Student: What is the target, and where does the binder sit?

Tutor: It is a polyamine aminopropyltransferase from Betaproteobacteria. A nanobody covers a strand surface rich in aromatic residues and the neighboring loops, which carry several charges.

Student: Here are the starting sequences, each numbered sequentially, without an antibody scheme.

Target: MKRALPEVNFSDFGEVRYLHLGTEWVQGSMKLDAPFEIELEYVQRMMAWLLFVDPAEVAKRHAMQLGLGAASLTKFCRKTLRMRTTAIELNPQVVAACRGWFKLPADDAKLRVVVADAQTEIRKPEWQGTVDALQVDLYDHEAAAPVLDSEDFYADCRRLLTEDGCMTVNLFGRSSSYERSVEKIAAAFGQEALWAFRPTREGNTIVLAQRSPSRPKRPALAERAQSIQTRWHLPAPKWLRVFKPIDR

Nanobody: QVQLVESGGGLVQPGGSLRLSCAASGSISRISIMGWYRQAPGKQRELVAHISFLGITRYADSVKGRFTISRDNAKNTVYLQMNSLKPEDTAVYYCNEGPALGRSADPDDDDGYDSWGQGTQVTVSS

The two are predicted to dock like this:
């Protein structure tokens, strides 16, 4: 059964272009004078998996996005990090808007945008065990809930990951909704695999889940965060104040 | 840490008009939604109208065509022009501000990131 897909629009305010999906809610953004930088703080936090990867190995890895938004993560992973990048988006009008208005490059040997239902596409054999950085942004503001948020969905996500791979998930909202999503992620990945940010000012709460749990010591994380900032201009040192393992 | 000051309420005859204003000050999110909710005695607070920092609007079905929301971003002020007022519009009207990323249109979906004014009474005599 197909859902009715929202109308896709954009608006400019100051130096920033904003993506809308039929409502007053912002679904993504782009700096007009720096279209390959990540403008939104929560989207920057979706790059937290970099804390767990040797910077020299990043370009050799595979990033996958579930939900394209304004293509900020896709563009960053492909162009700034030079990674093999796959994006899965349900709405072909969002893909067209990203190419027409948000500077998403055409597909090439290292970039593939797939129009598909993420739940179905991620079960295909070709993806299993191939994703080093899985980034899930499927929140539906009208429903106040993630579109895909079952334990089975998160188990499918885990099977996509390489041994060293991580998932980051954009969550929102009220503490009970957040806690239920975290419980489902923990059931799929194991409690010891989970890290979370404190919410942004806007309420976005990014959770990271590792295929193989690790807890690097704080000095190692600080050194890594500084390298991320120097190399790729992300505010990773600031993340360390608000990004911690989820302890029981 | 956002303060919201409403003005413009009062008593009006059915069919009349009122214009509400709400000035915001403090730590306002750059990507904010401002708007109006109302609460009649014994009823739940309900959305009247929202407007985003981009000028994108949402109206309750009960007010479409009669009410117009507008926004002056330079002054951080939102206005509600209420025309063709009915006795059913009698309520306390509350100004609201919150981020455009972290909430739904449903007033019961409170994620704790909104600010609220003290309210201004609108009374439509019947």

Tutor: All structures and binding changes here are computed, not measured. Each step is compared with the parent, the best design so far.

Student: Does Arg58Leu with Leu101Val in the nanobody improve binding?

Tutor: No, predicted binding is far worse. In the parent, CDR2's Arg58 forms salt bridges with target Glu24 and Glu142, while CDR3's Leu101 packs against target Val26, Leu40, Tyr42 and Glu202. Leucine lacks the charge and valine has less reach, so either could be responsible. The variant has no reliable pose.

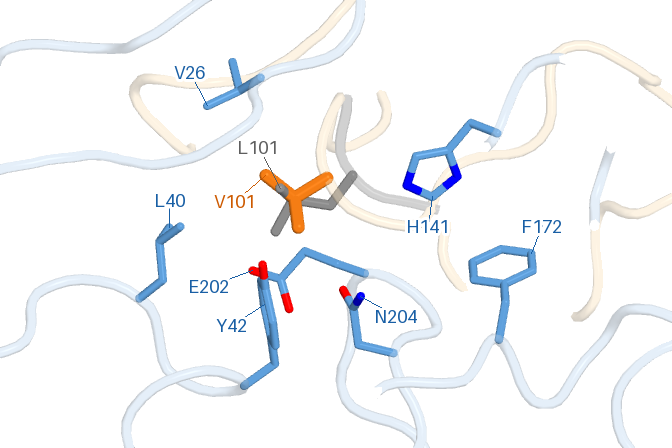
Leu101Val near target Val26, Leu40 and Tyr42, with the old side chain gray, the new orange and target residues blue. Throughout, dashed lines are the polar contacts of just the one model drawn; the text follows the consensus of the predictions, so the two can differ.

Student: Would Leu54Lys outcompete the parent?

Tutor: No, it is expected to lose badly. Leu54 in CDR2 lies against target Ser11, Phe13, Tyr18 and His20. The variant cannot be placed confidently, but a charge is probably costly on this largely aromatic patch.

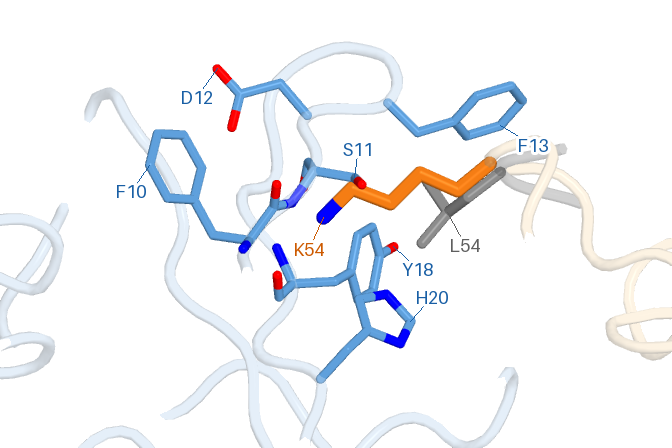
Leu54Lys, laid onto the parent's pose, near target Ser11, Phe13, Tyr18 and His20.

Student: Weaker or stronger with Arg30Trp and Pro99Gly?

Tutor: Much weaker, by prediction. Arg30 in CDR1 hydrogen-bonds to target Tyr18 and pairs with Glu39, while Pro99 in CDR3 touches target Glu202. Tryptophan cannot form that salt bridge, and glycine may loosen the loop. No dependable pose emerges, and the effects cannot be separated.

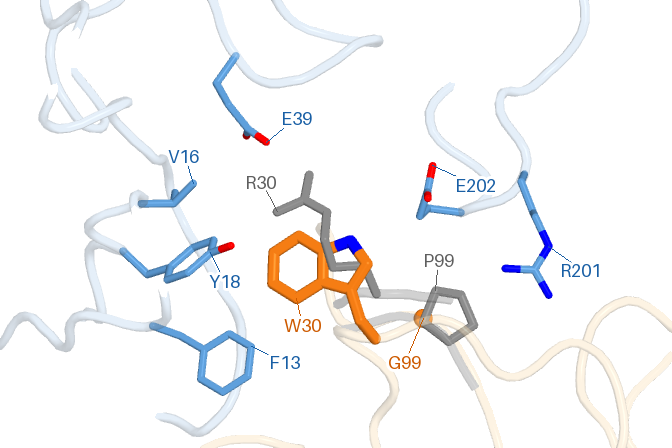
Arg30Trp and Pro99Gly near target Tyr18, Glu39 and Glu202.

Student: Do Ile33His and Phe53Lys help?

Tutor: No, modelled binding falls sharply. Ile33 in CDR1 rests on target Glu24 and Trp25, and Phe53 in CDR2 on target Phe13, Tyr18 and Val26. Both substitutions make nonpolar contacts more polar, a plausible cause, though the new arrangement is uncertain.

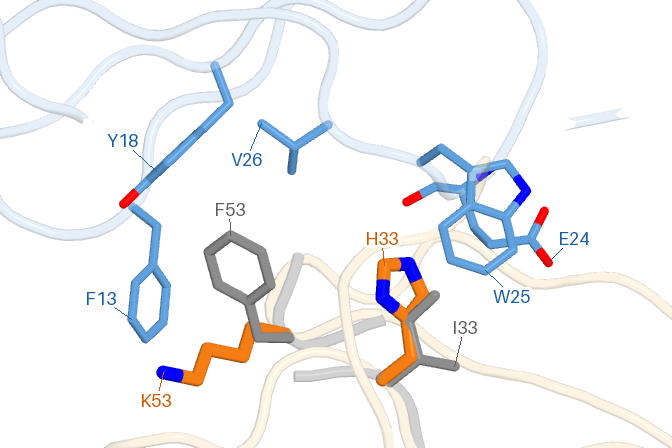
Ile33His and Phe53Lys, laid onto the parent's pose, near target Phe13, Tyr18, Trp25 and Val26.

Student: Would Phe53Leu with Tyr113Asn beat the parent?

Tutor: No, it is predicted to lose. Phe53 gives up the ring that meets the target's aromatics, and CDR3's Tyr113 the ring lying on target Pro199 and Gly203. Smaller side chains may cover either surface poorly, but there is no trustworthy pose to show it.

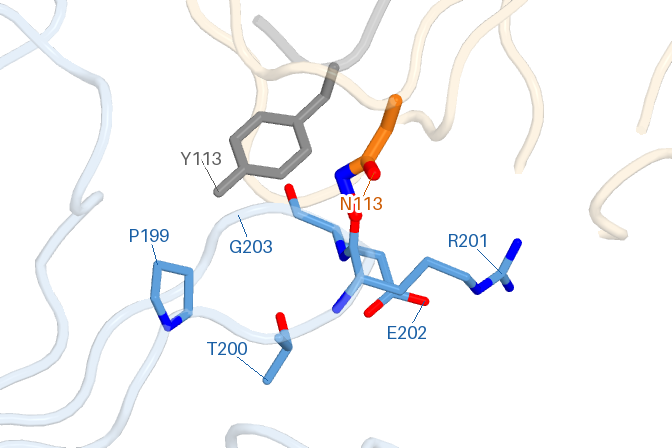
Tyr113Asn near target Pro199 and Gly203.

Student: Weaker or stronger with Arg103Leu and Tyr113Trp?

Tutor: Neither, in the prediction, so the parent stays. Arg103 in CDR3 packs on target Trp25, which leucine only grazes. Trp113 leaves target Pro199, keeps Gly203, adds Arg174 and Glu202, and hydrogen-bonds to the Glu202 backbone. A loss and a gain may cancel, or both may be minor.

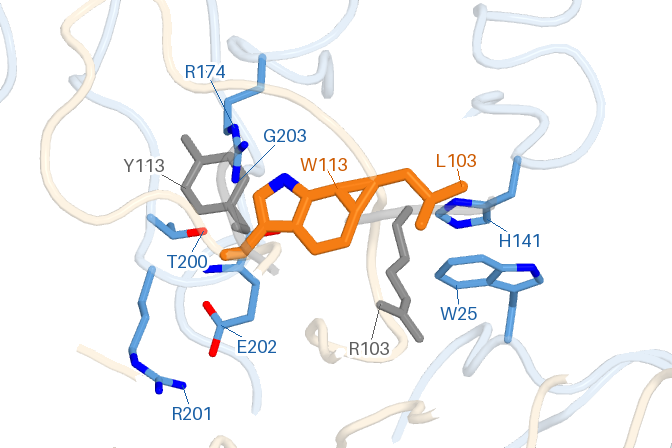
Arg103Leu and Tyr113Trp near target Trp25, Arg174, Glu202 and Gly203.

Student: Does Ile31Leu with Tyr113Phe improve binding?

Tutor: Yes, predicted binding improves greatly, and this becomes the parent. Leu31 in CDR1 touches target Tyr18, as isoleucine does. Phe113 keeps target Pro199 and Gly203 and adds Phe172 and Arg201. The binder's Arg103 also gains hydrogen bonds involving target Tyr139 and Glu142, and its Asp111 bonds to the target's Arg174 backbone. Dropping the hydroxyl may let CDR3 settle better, but neither substitution is tested alone.

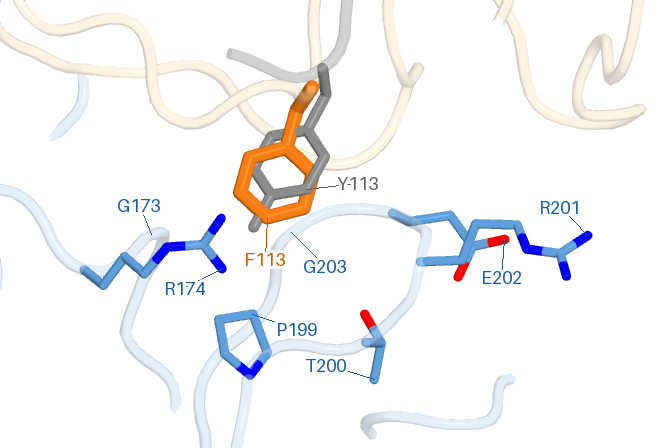
Tyr113Phe near target Pro199, Arg201 and Gly203.

Student: Would Leu54Asn with Ala100Ser outcompete this new parent?

Tutor: No, it is expected to lose. Asn54 hydrogen-bonds to target Ser11 and keeps Phe13, but leaves Tyr18 and His20. In CDR3, Ser100 retains alanine's backbone bond with target Val26 without its packing, and Arg103 loses its bonds to target Tyr139 and Glu142. The new polar contact seems a poor trade for nonpolar coverage, though either substitution could be the cause.

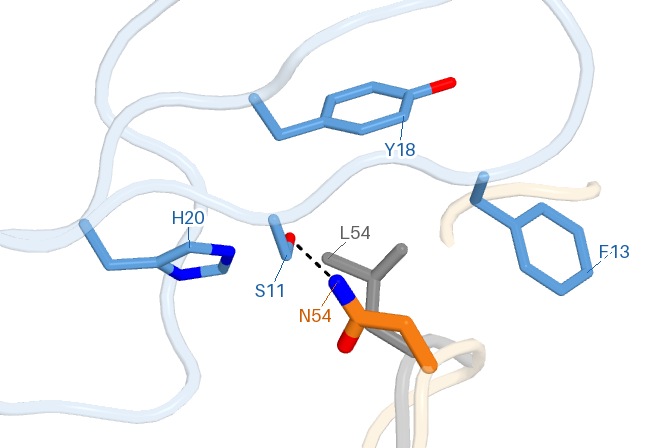
Leu54Asn near target Ser11, Phe13, Tyr18 and His20.

Student: Weaker or stronger with Ala100Arg and Ser104Lys?

Tutor: Far weaker, as modelled. Lys104 in CDR3 forms a salt bridge with target Glu142, where serine hardly meets the target. But Arg100 loses alanine's backbone bond and packing with target Val26, and the binder's Phe53 and Leu101 leave Val26 too. Arginine may be too bulky here, although lysine could contribute.

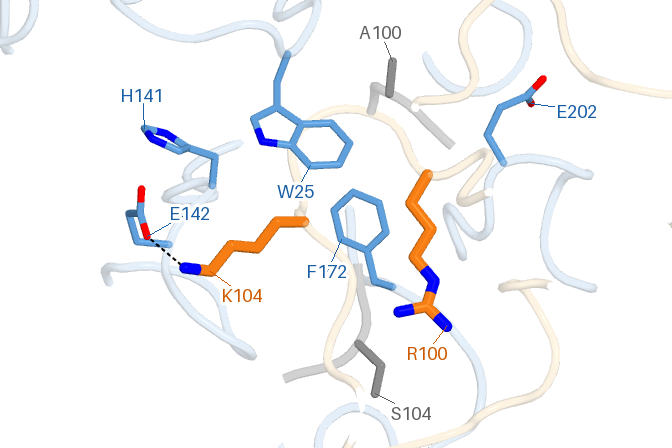
Ala100Arg and Ser104Lys, with the old binder laid onto the new pose, near target Trp25, Glu142 and Glu202.

Student: Does Pro99Ser improve binding?

Tutor: Yes, predicted binding improves, and it is carried forward. Proline touches target Phe172 and Glu202, whereas serine keeps only Glu202. Binder Arg103 gains target Ala144, while Ile33 and Phe113 lose some packing. These contacts do not explain the gain. Serine may relax the loop, but the earlier glycine pair cautions against assuming that flexibility always helps.

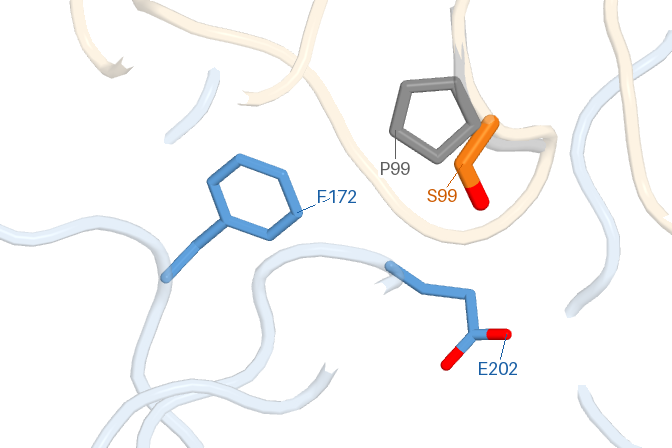
Pro99Ser near target Phe172 and Glu202.

Student: Would Ser52Asn win against that parent?

Tutor: Plausibly not, since the prediction has them evenly matched, and the parent stays. Ser52 in CDR2 only brushes target Glu24, while asparagine packs on it and hydrogen-bonds to its backbone. Perhaps the bond merely repays the cost of displacing water.

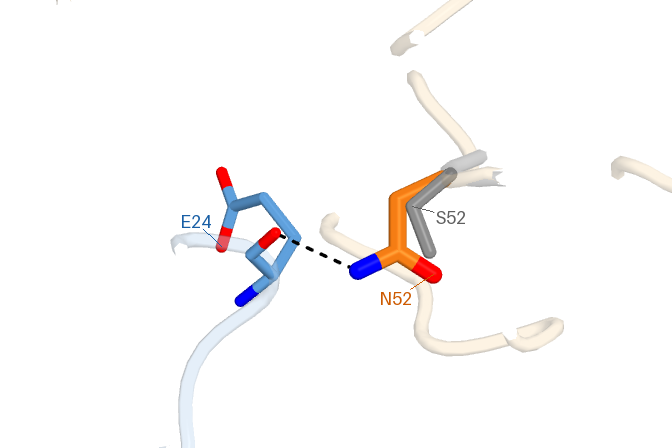
Ser52Asn beside target Glu24.

Student: Weaker or stronger with Arg58Asn?

Tutor: Weaker, by prediction. Asparagine still touches and hydrogen-bonds to target Glu24, but the salt bridges with Glu24 and Glu142 disappear, along with some CDR3 contacts. These acids seem to want a long, positive side chain, which also fits the earlier leucine variant.

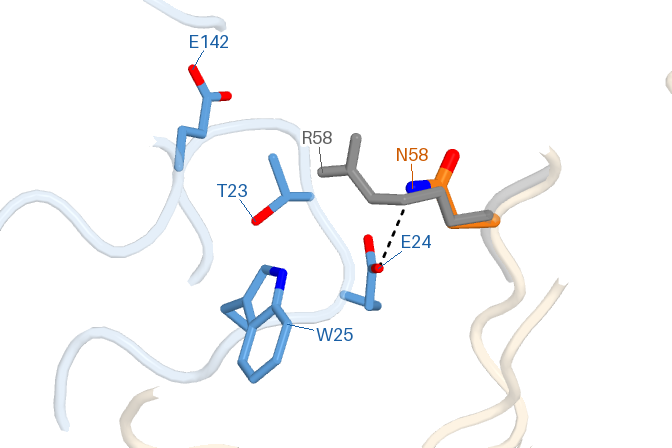
Arg58Asn near target Glu24 and Glu142.

Student: Does Leu54Phe improve binding?

Tutor: No, it is computed to be roughly neutral and is not kept. The ring retains target Ser11 and Tyr18 and trades Phe13 for His20. Binder Arg30 shifts from target Glu39 to Phe13, and binder Phe53 loses packing. Alongside lysine and asparagine, this suggests that position 54 needs nonpolar character more than extra size.

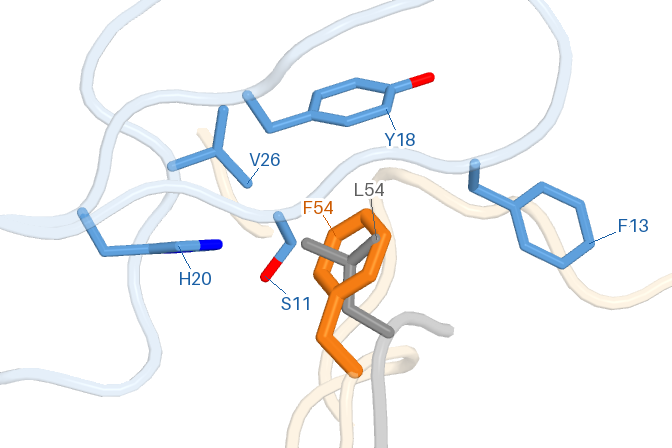
Leu54Phe near target Ser11, Phe13, Tyr18 and His20.

Student: Would Phe53Tyr outcompete the parent?

Tutor: No, it is predicted to lose. Tyrosine keeps target Phe13 but leaves Tyr18 and Val26, and binder Arg30 loses its bonds to target Tyr18 and Glu39. The hydroxyl probably fits poorly in this nonpolar spot and displaces the ring.

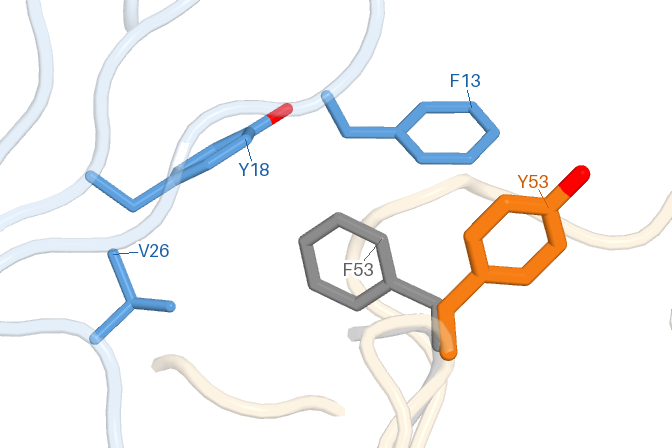
Phe53Tyr near target Phe13, Tyr18 and Val26.

Student: Weaker or stronger with Ala100Pro?

Tutor: Much weaker, in the model. The backbone bond with target Val26 survives, but the packing on it goes. Neighboring Leu101 loses target Leu40 and its backbone bond to His141, despite new bonds elsewhere in CDR3. Proline may force the loop into a less suitable shape.

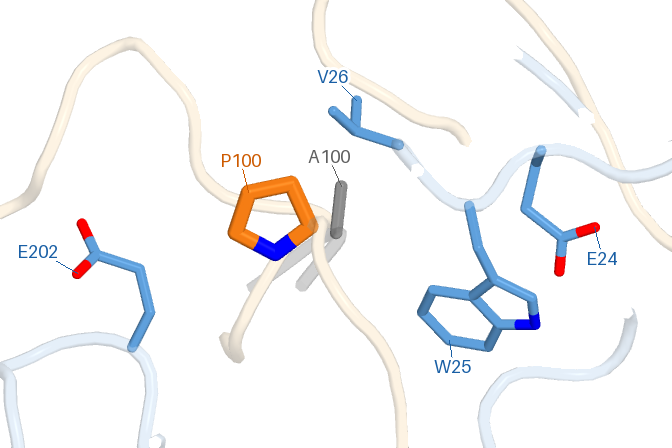
Ala100Pro near target Trp25, Val26 and Glu202.

Student: Does Leu101Tyr improve binding?

Tutor: No, predicted binding is far worse. Tyrosine keeps target Val26, Leu40 and the backbone bond to His141, but loses Tyr42 and Glu202. Binder Arg103 also lets go of target Tyr139, Glu142 and Ala144. Taken with the valine variant, this suggests a pocket closely matched to leucine.

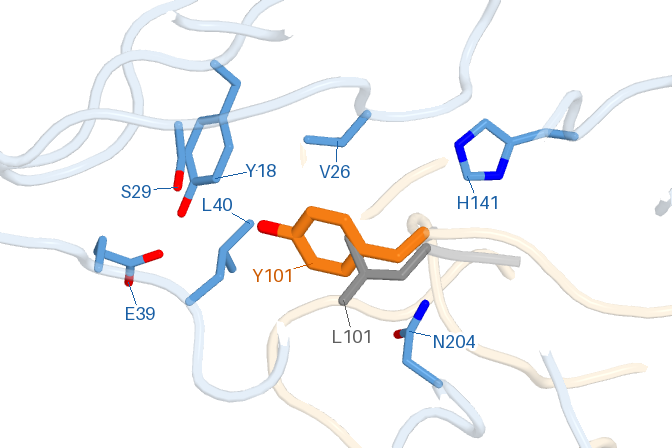
Leu101Tyr near target Val26, Leu40 and His141.

Student: Which design is best overall?

Tutor: The one carrying Ile31Leu, Pro99Ser and Tyr113Phe. It has a confidently modelled interface and is predicted to bind far better than the start.

Final nanobody: QVQLVESGGGLVQPGGSLRLSCAASGSISRLSIMGWYRQAPGKQRELVAHISFLGITRYADSVKGRFTISRDNAKNTVYLQMNSLKPEDTAVYYCNEGSALGRSADPDDDDGFDSWGQGTQVTVSS

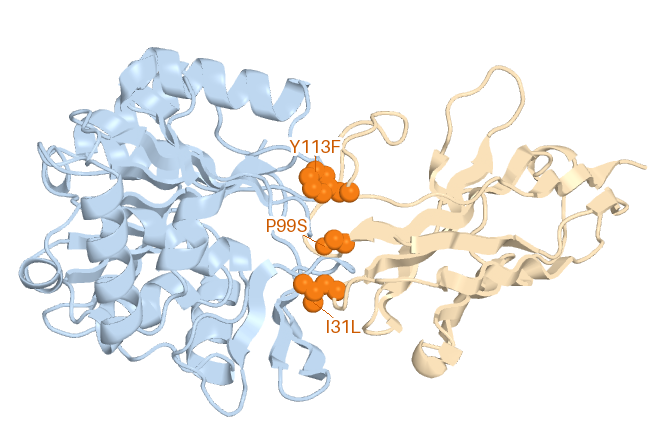
The final complex, with the target pale blue, the binder pale orange and side chains that differ from the start as orange spheres.

Student: So what does this target want from a binder?

Tutor: The predictions favor nonpolar coverage of the target's Phe13 and Tyr18 patch, with phenylalanine at binder position 53 and leucine or phenylalanine at 54. They favor Ala100 against target Val26, Leu101 in the pocket by Leu40 and Tyr42, and Arg58 facing Glu24 and Glu142. Serine is preferred to proline at 99. Phe113, by target Pro199 and Gly203, and Leu31, by Tyr18, are supported as a pair.

They argue against polar or charged groups at binder positions 53 and 54, removing the charge at 58, proline and probably bulk at 100, and resizing Leu101. An added hydrogen bond or salt bridge is not enough in itself, especially when it comes with lost packing on target Tyr18 or Val26.